Reading a nanobody interface with a RelE/StbE toxin

A valine near the start of the target's chain offers a binder both a backbone to hydrogen bond with and a nonpolar side chain to lean on. The target is a RelE/StbE family mRNA interferase toxin from a type II toxin-antitoxin system of the DPANN group, and our binder is a nanobody. Every structure and every change in binding here comes from computation, not measurement.

Target sequence: MHGLIVEDAAERFLKKLDRHEQERVVAKLEDLQKNPRLGKPLVGNLAGLWELRVGSLRAIYKVVEQELVILVLDLDYRKRVFGRKWKKRKR

Starting nanobody: EVQLVESGGGLVQPGRSLTLSCAASGSLFRFGLYGWYRQAPGKQRELVAAITSAGTKYADSVKGRFTISRDNAKNSIYLQMNSLRPEDTALYYCARISRSADGRDYWGQGTQVTVSS

Predicted starting complex, target first:
């Protein structure tokens, strides 16, 4: 089982959710600890990162195999996540 | 933001025990990387112990003597220090450490531990 580290940006968003939505996200993150490949690998300029779907939300994460940890880097609604820092680029 | 407050330091004789506490606030706590660091006069700050939701890690110099633990209900991290030695004398800091390139580390003010006859 991998260690889970939720970084500041993702934690700030998670803290804004109501209790029901927080519980859904936490449950999904616990599933991710059991199976780091639960999400979808990203490609192109985002290669090396993964996305995890939780309803309308998306978490961006990275698996650090050498340390057996998962870094949850961001969490937001899909449009906002991919419309800013994690912008997908097409060629 | 995240605030960390250490307590439990003091002056103790060699061979005795001491428990340090760290209260964390402003964080969901459960999903953080927390650790105890120490700095003796004239030396660089060094990792003593670290803890995540999945495990712990220790500096070789303290393995078998020190134990890090957490209490999620109290948002607190502890360091149980047994068989204390004069070389354990240092200012001990609680920290929340970011593993991302643009993340921020958070540090407490430190609590002094002095091991002397």
């Amino acid at each position: 089982m991998h260690g889970l580290i939720v970084e500041d940006a993702a934690e700030r968003f998670l803290k804004k959710l109501d209790r029901h939505e927080q519980e859904r996200v936490v449950a999904k993150l616990e599933d991710l600890q059991k199976n780091p490949r639960l999400g979808k690998p990203l490609v192109g300029n985002l290669a090396g990162l993964w996305e995890l779907r939780v309803g309308s939300l998306r978490a961006i994460y990275k698996v650090v195999e050498q340390e057996l940890v998962i870094l949850v880097l961001d969490l937001d609604y899909r449009k906002r996540v991919f419309g800013r820092k994690w912008k997908k680029r097409k060629r | 933001e995240v605030q960390l407050v250490e307590s439990g330091g003091g002056l103790v004789q060699p061979g005795r025990s001491l428990t340090l506490s760290c209260a964390a606030s402003g964080s969901l706590f459960r999903f953080g990387l927390y650790g105890w660091y120490r700095q003796a006069p004239g030396k660089q700050r060094e990792l003593v112990a670290a803890i995540t939701s999945a495990g712990t890690k220790y500096a070789d110099s303290v393995k078998g003597r020190f134990t890090i633990s957490r209490d999620n209900a109290k948002n607190s991290i502890y360091l149980q220090m047994n068989s204390l030695r004069p070389e354990d004398t240092a200012l001990y800091y609680c920290a929340r450490i970011s593993r991302s390139a643009d993340g921020r580390d958070y540090w407490g003010q430190g609590t002094q531990v002095t091991v002397s006859s």

Residues are numbered sequentially along each chain, not by an antibody scheme. Our valine, target V6, lies in a strand that all three CDR loops meet. CDR1 also reaches the neighboring helices, while CDR3 faces the target's acidic E7, D8, E11 and E67. Each candidate is made from the working design, meaning the best so far.

1. Q: To begin simply, what does F31V in CDR1 do to predicted affinity? A: It leaves it about the same. Binder F31 rests against target L4, V6 and V26. Valine reaches only V6 but keeps the backbone hydrogen bond to it, while binder R30 gains a salt bridge to target E23 and contact with V26, perhaps compensating. We keep F31.

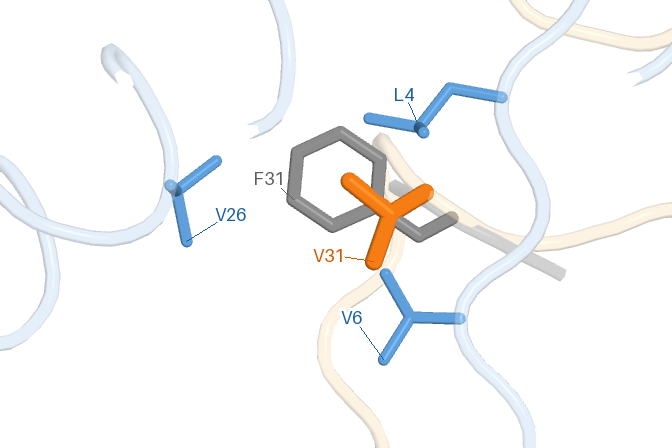
F31V beside target L4, V6 and V26, with the old side chain gray, the new one orange and target residues blue. Throughout, dashed lines are the polar contacts of just the one model drawn; some don't hold up in repeat predictions, and the text doesn't count them.

2. Q: Suppose we swap in G26E, R30Y and L33I in CDR1, with Y106I in CDR3. Is that an upgrade? A: No, a large predicted downgrade. In the working design, G26 hydrogen bonds to target K15, R30 pairs with target E30, L33 lies against target I5, and Y106 grazes target D8. The candidate cannot be placed reliably, so we cannot say which change matters.

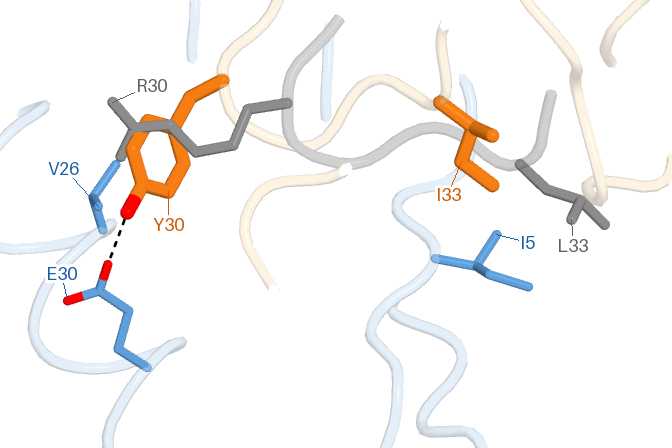
R30Y and L33I with target I5, V26 and E30.

3. Q: With G26L, L28D, R30S and S100T, would the binder hold on more firmly? A: No, far less firmly, by prediction. Binder L28 normally nestles against target E11, L14 and K15, and S100 in CDR3 touches target E7. Aspartate at 28 would bring negative charge beside target E11, a plausible cost, but the new pose is uncertain and the other substitutions may contribute.

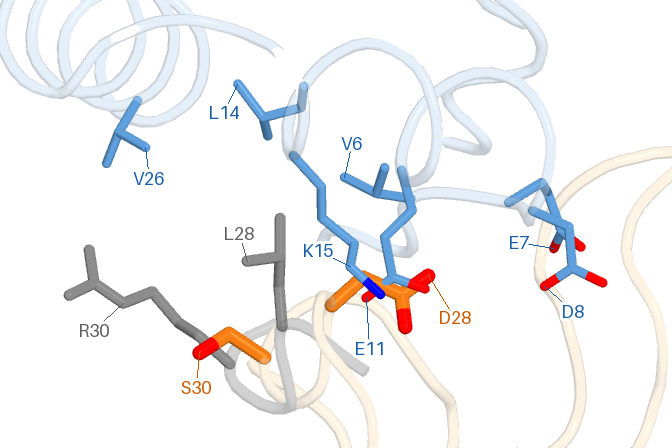
L28D and R30S, overlaid on the earlier design's pose, near target E11, L14, K15 and V26.

4. Q: Does R99Y in CDR3 leave binding intact? A: No, it is predicted to impair binding. Binder R99 forms a salt bridge with target E67, lies along L71 and hydrogen bonds through its backbone to E7. Tyrosine has no positive charge to offer E67, which probably matters, although there is no dependable pose to confirm it.

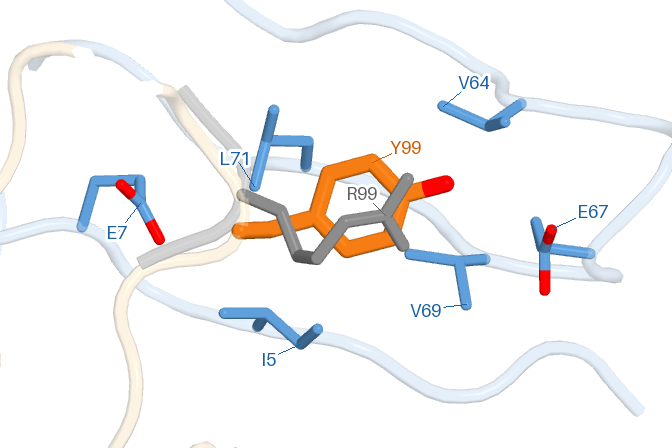
R99Y among target E7, E67, V69 and L71.

5. Q: Does the candidate with L33F in CDR1 and D102Y in CDR3 lose affinity? A: Yes, predicted affinity falls. Binder F33 still meets target I5. Position 102 trades its salt bridge with target K85 for packing against K85 and W86. Elsewhere, binder S27, S53 and R96 lose their links to target E11, Q33 and D8, respectively. The added packing apparently does not repay those polar losses.

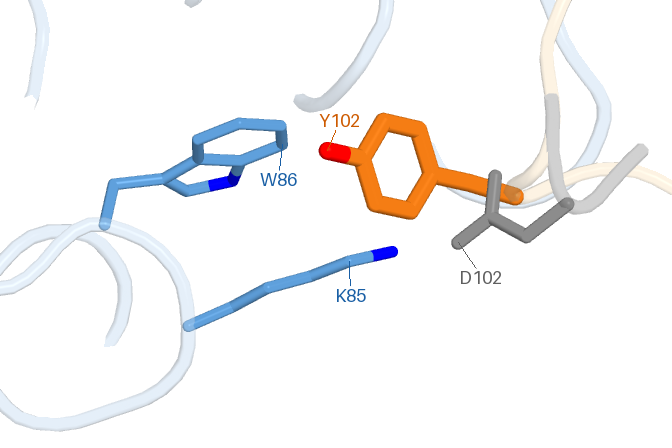
D102Y beside target K85 and W86.

6. Q: What do L28N and F31I in CDR1, with S53Y and A54H in CDR2, do to affinity? A: They sharply reduce it in the prediction. Binder S53 ordinarily hydrogen bonds to target Q33 and the L4 backbone, while A54 skims the target's first residues. Large rings might crowd that spot just as CDR1 gives up nonpolar surface, but without a trustworthy pose this is conjecture.

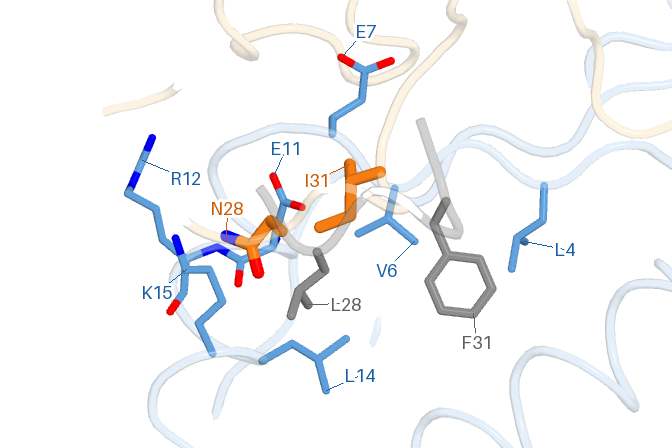
F31I and L28N, superimposed on the earlier design's pose, with target L4, V6, E11, L14 and K15.

7. Q: Suppose we try R30E, S98G, S100G and R104L. Would binding benefit? A: No, the computed result is a steep downgrade, with no settled pose. Binder position 30 now carries the same charge as its former partner, target E30. In CDR3, the glycines remove serines that contact target E7, and leucine replaces an arginine that brushes target D8. Repulsion and a floppier loop are both possible causes.

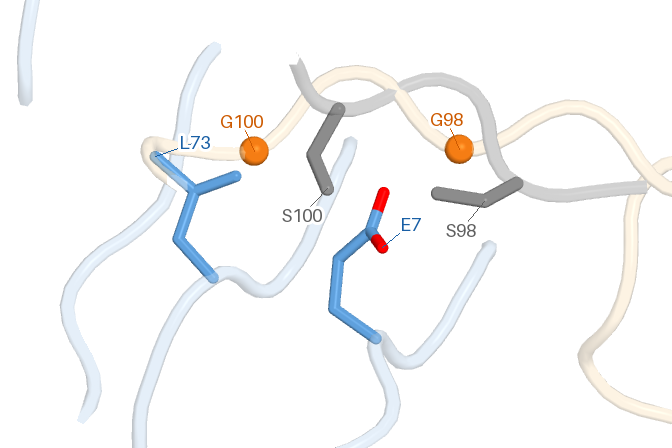
S100G and S98G near target E7 and L73.

8. Q: Would L28I, F31M, S53T and R96E give a firmer grip? A: No, the expected grip is much weaker. Binder R96 in CDR3 forms salt bridges with target D8 and E11 and hydrogen bonds to the V6 backbone. Glutamate would face those acids with a like charge. That makes it the natural suspect, though it is not tested alone and the candidate's placement is unresolved.

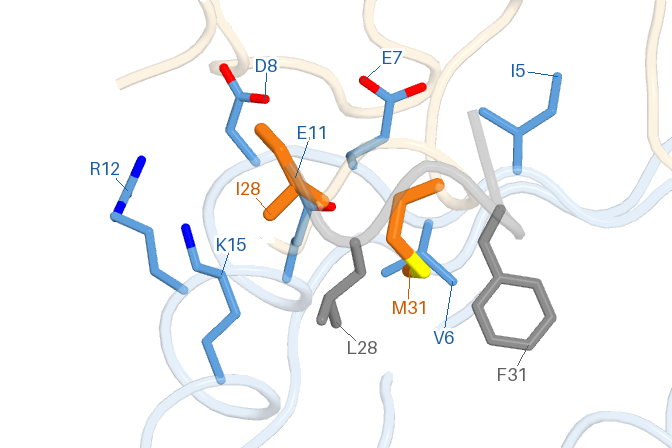
F31M and L28I, set onto the earlier design's pose, with target V6, D8, E11 and K15.

9. Q: Do L28F and R30T leave binding intact? A: Yes, predicted binding is essentially untouched. Binder F28 keeps the leucine's packing partners and adds target Q22. T30 gives up the salt bridge to target E30, and binder G26, S27 and position 28 lose their hydrogen bonds to the target. Gains and losses may cancel, and that salt bridge looks dispensable. The working design is unchanged.

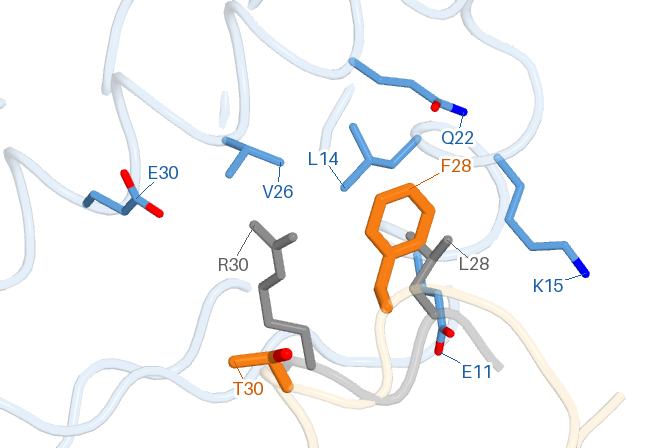
L28F and R30T with target L14, K15, Q22 and E30.

10. Q: Does the candidate carrying G26W, S27R, F29N and S53V lose affinity? A: Yes, the predicted loss is large. Binder G26 and S27 normally hydrogen bond to target K15 and E11, while F29 has no lasting contact. Bulkier residues could distort CDR1, and valine at 53 cannot make side-chain hydrogen bonds. No convincing pose emerges to separate these possibilities.

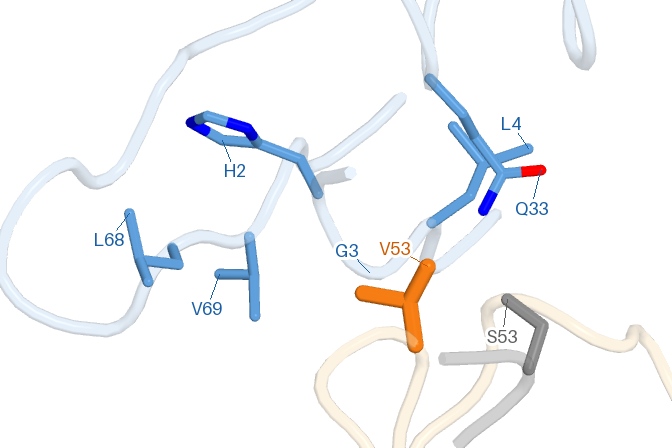
S53V, overlaid on the earlier design's pose, near target G3, L4 and Q33.

11. Q: What do L28I, S53Q, S100R and Y106F do to affinity? A: In the model, they leave it about where it was. Binder Q53 preserves the serine's hydrogen bonds, R100 extends to target L73 and W86, and F106 settles against target D8. However, I28 no longer reaches target K15, binder G26 and S27 lose their hydrogen bonds, and R96 parts from target D8. The exchange seems even, and nothing is carried forward.

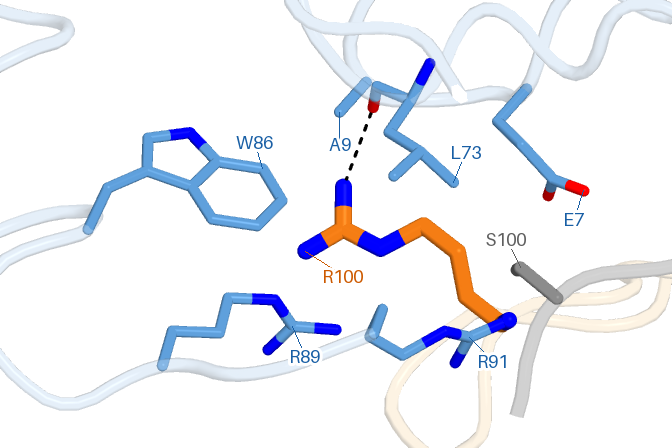
S100R with target E7, L73 and W86.

12. Q: Suppose we introduce L28F and G32Q in CDR1. Is that an upgrade? A: Yes, a predicted upgrade. Binder F28 leaves target E11 and lies against L14, K15 and V26, a more nonpolar setting that should suit a ring. Q32 lightly touches target L4, V6 and E11, where glycine had no stable contact. Binder S100 gains a backbone hydrogen bond to target E7, while G26, S27 and R96 lose hydrogen bonds. Neither substitution is isolated, and both enter the working design.

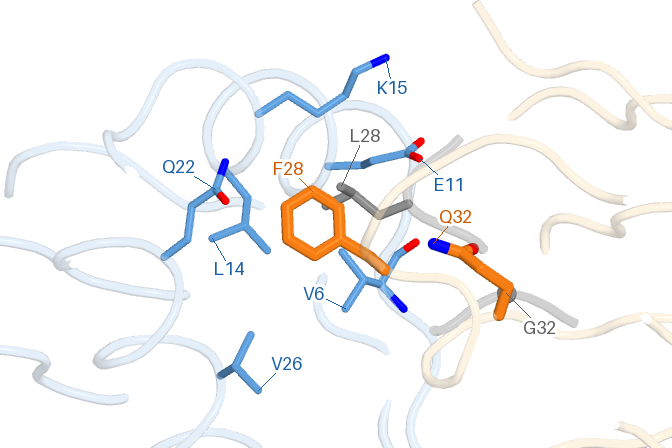
L28F and G32Q among target V6, E11, L14, K15 and V26.

13. Q: With S100A in CDR3, would the binder hold on more firmly? A: Yes, more firmly, as computed. Alanine gives up the serine's side-chain hydrogen bond to target E7 but keeps the backbone bond and the packing. Binder Q32 now hydrogen bonds to the backbone of target V6. A hydroxyl must shed water to bind, so perhaps this one earned little. A100 joins the working design.

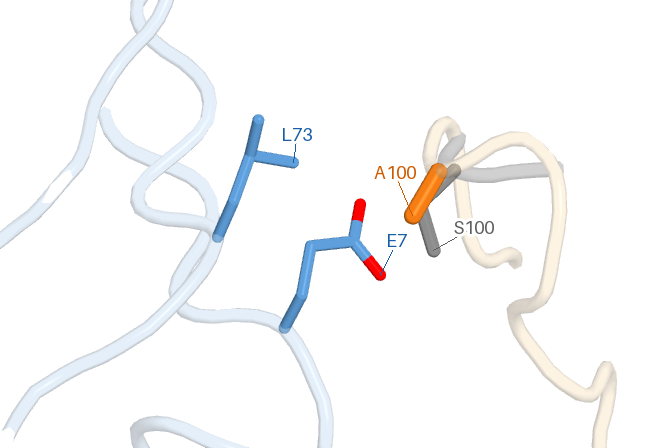
S100A beside target E7 and L73.

14. Q: Does F31M leave binding intact? A: Yes, modelled binding hardly moves. Flexible, nonpolar methionine covers target L4, V6 and V26 as phenylalanine does and retains the backbone pairing, although binder Q32 loses its bond to target V6. Recalling valine, we can infer that this position does not require a ring. F31 stays.

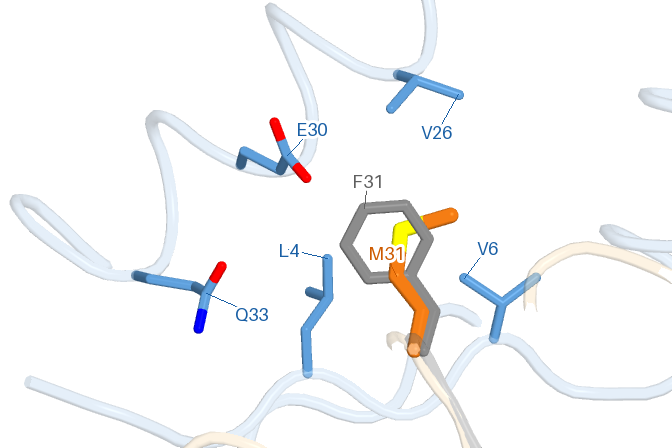
F31M with target L4, V6 and V26.

15. Q: Does the candidate with L33Y and Y106D lose affinity? A: Yes, a great deal, by prediction. Binder Y33 still touches target I5. In the working design Y106 now hydrogen bonds to target D8, whereas D106 makes no persistent contact, and binder R96 loses its salt bridge to target E11. An added acid may upset this acidic neighborhood, though L33Y could share the blame.

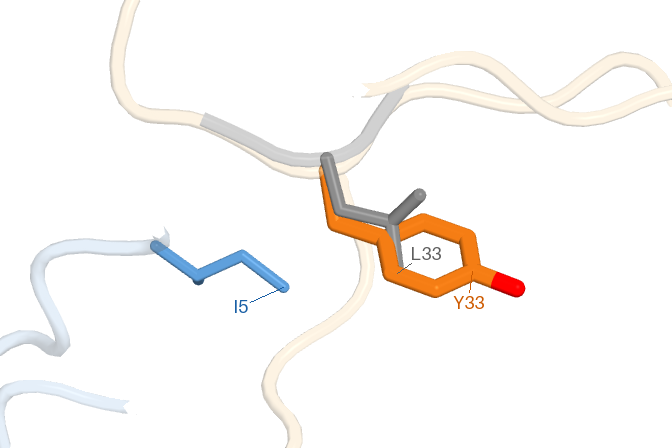
L33Y beside target I5.

16. Q: What do R30Q and Y34F in CDR1, with S53N and T56A in CDR2, do to affinity? A: They are predicted to raise it. Binder Q30 drops the salt bridge to target E30 and only grazes V26. N53 maintains the hydrogen bonds to target L4 and Q33, and positions 34 and 56 have no regular target contact before or after. Binder F31 adds target L29, while Q32 loses its bond to target V6. These contacts do not clearly explain the gain. All four substitutions are kept.

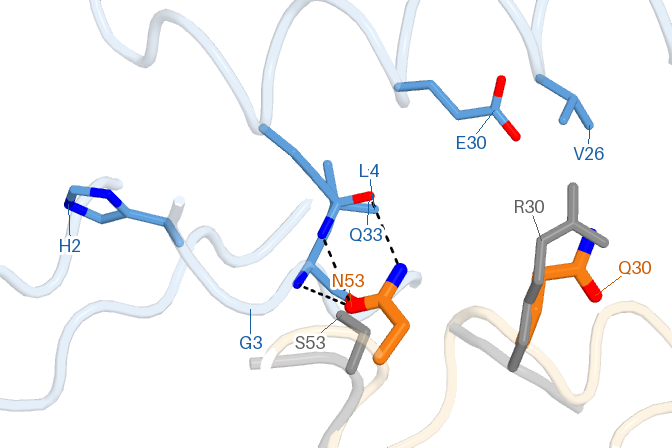
S53N and R30Q with target L4, V26, E30 and Q33.

That candidate is the best overall. It carries L28F, R30Q, G32Q, Y34F, S53N, T56A and S100A, has a confidently modelled interface, and is predicted to bind far better than the starting nanobody.

Final sequence: EVQLVESGGGLVQPGRSLTLSCAASGSFFQFQLFGWYRQAPGKQRELVAAITNAGAKYADSVKGRFTISRDNAKNSIYLQMNSLRPEDTALYYCARISRAADGRDYWGQGTQVTVSS

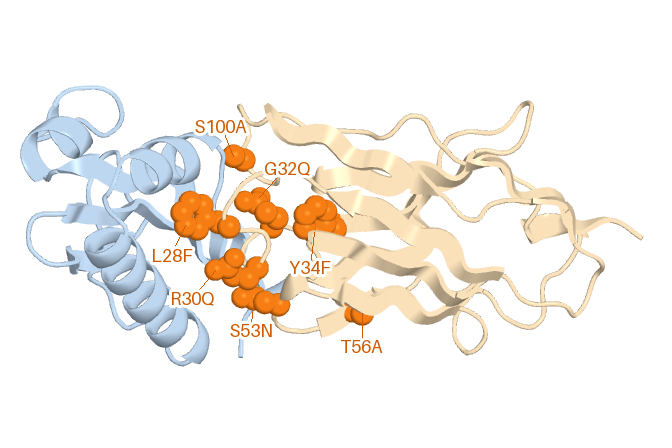
The whole final complex, with the target pale blue, the binder pale orange and side chains that differ from the start as orange spheres.

So what does this target want? In CDR1, the predictions favor nonpolar side chains: F28 against target L14, K15 and Q22, L33 on target I5, and F31 among target L4, V6, V26 and L29, with its backbone paired to V6. Valine and methionine are tolerated at 31. In CDR2, they favor a polar residue at 53, where serine, glutamine and asparagine all reach target Q33 and the L4 backbone.

In CDR3, the predictions favor complementary charges, with R96 facing target D8 and E11, R99 facing target E67, and D102 facing target K85. Binder S98 and the backbone at 99 and 100 hold target E7, and alanine is preferred to serine at 100. The charge at binder position 30, by contrast, appears optional.

The predictions argue most directly against tyrosine in place of R99. Less certainly, because these substitutions come in groups, they disfavor acids at binder positions 28, 96 and 106, aromatic rings at 33, and large side chains at 26.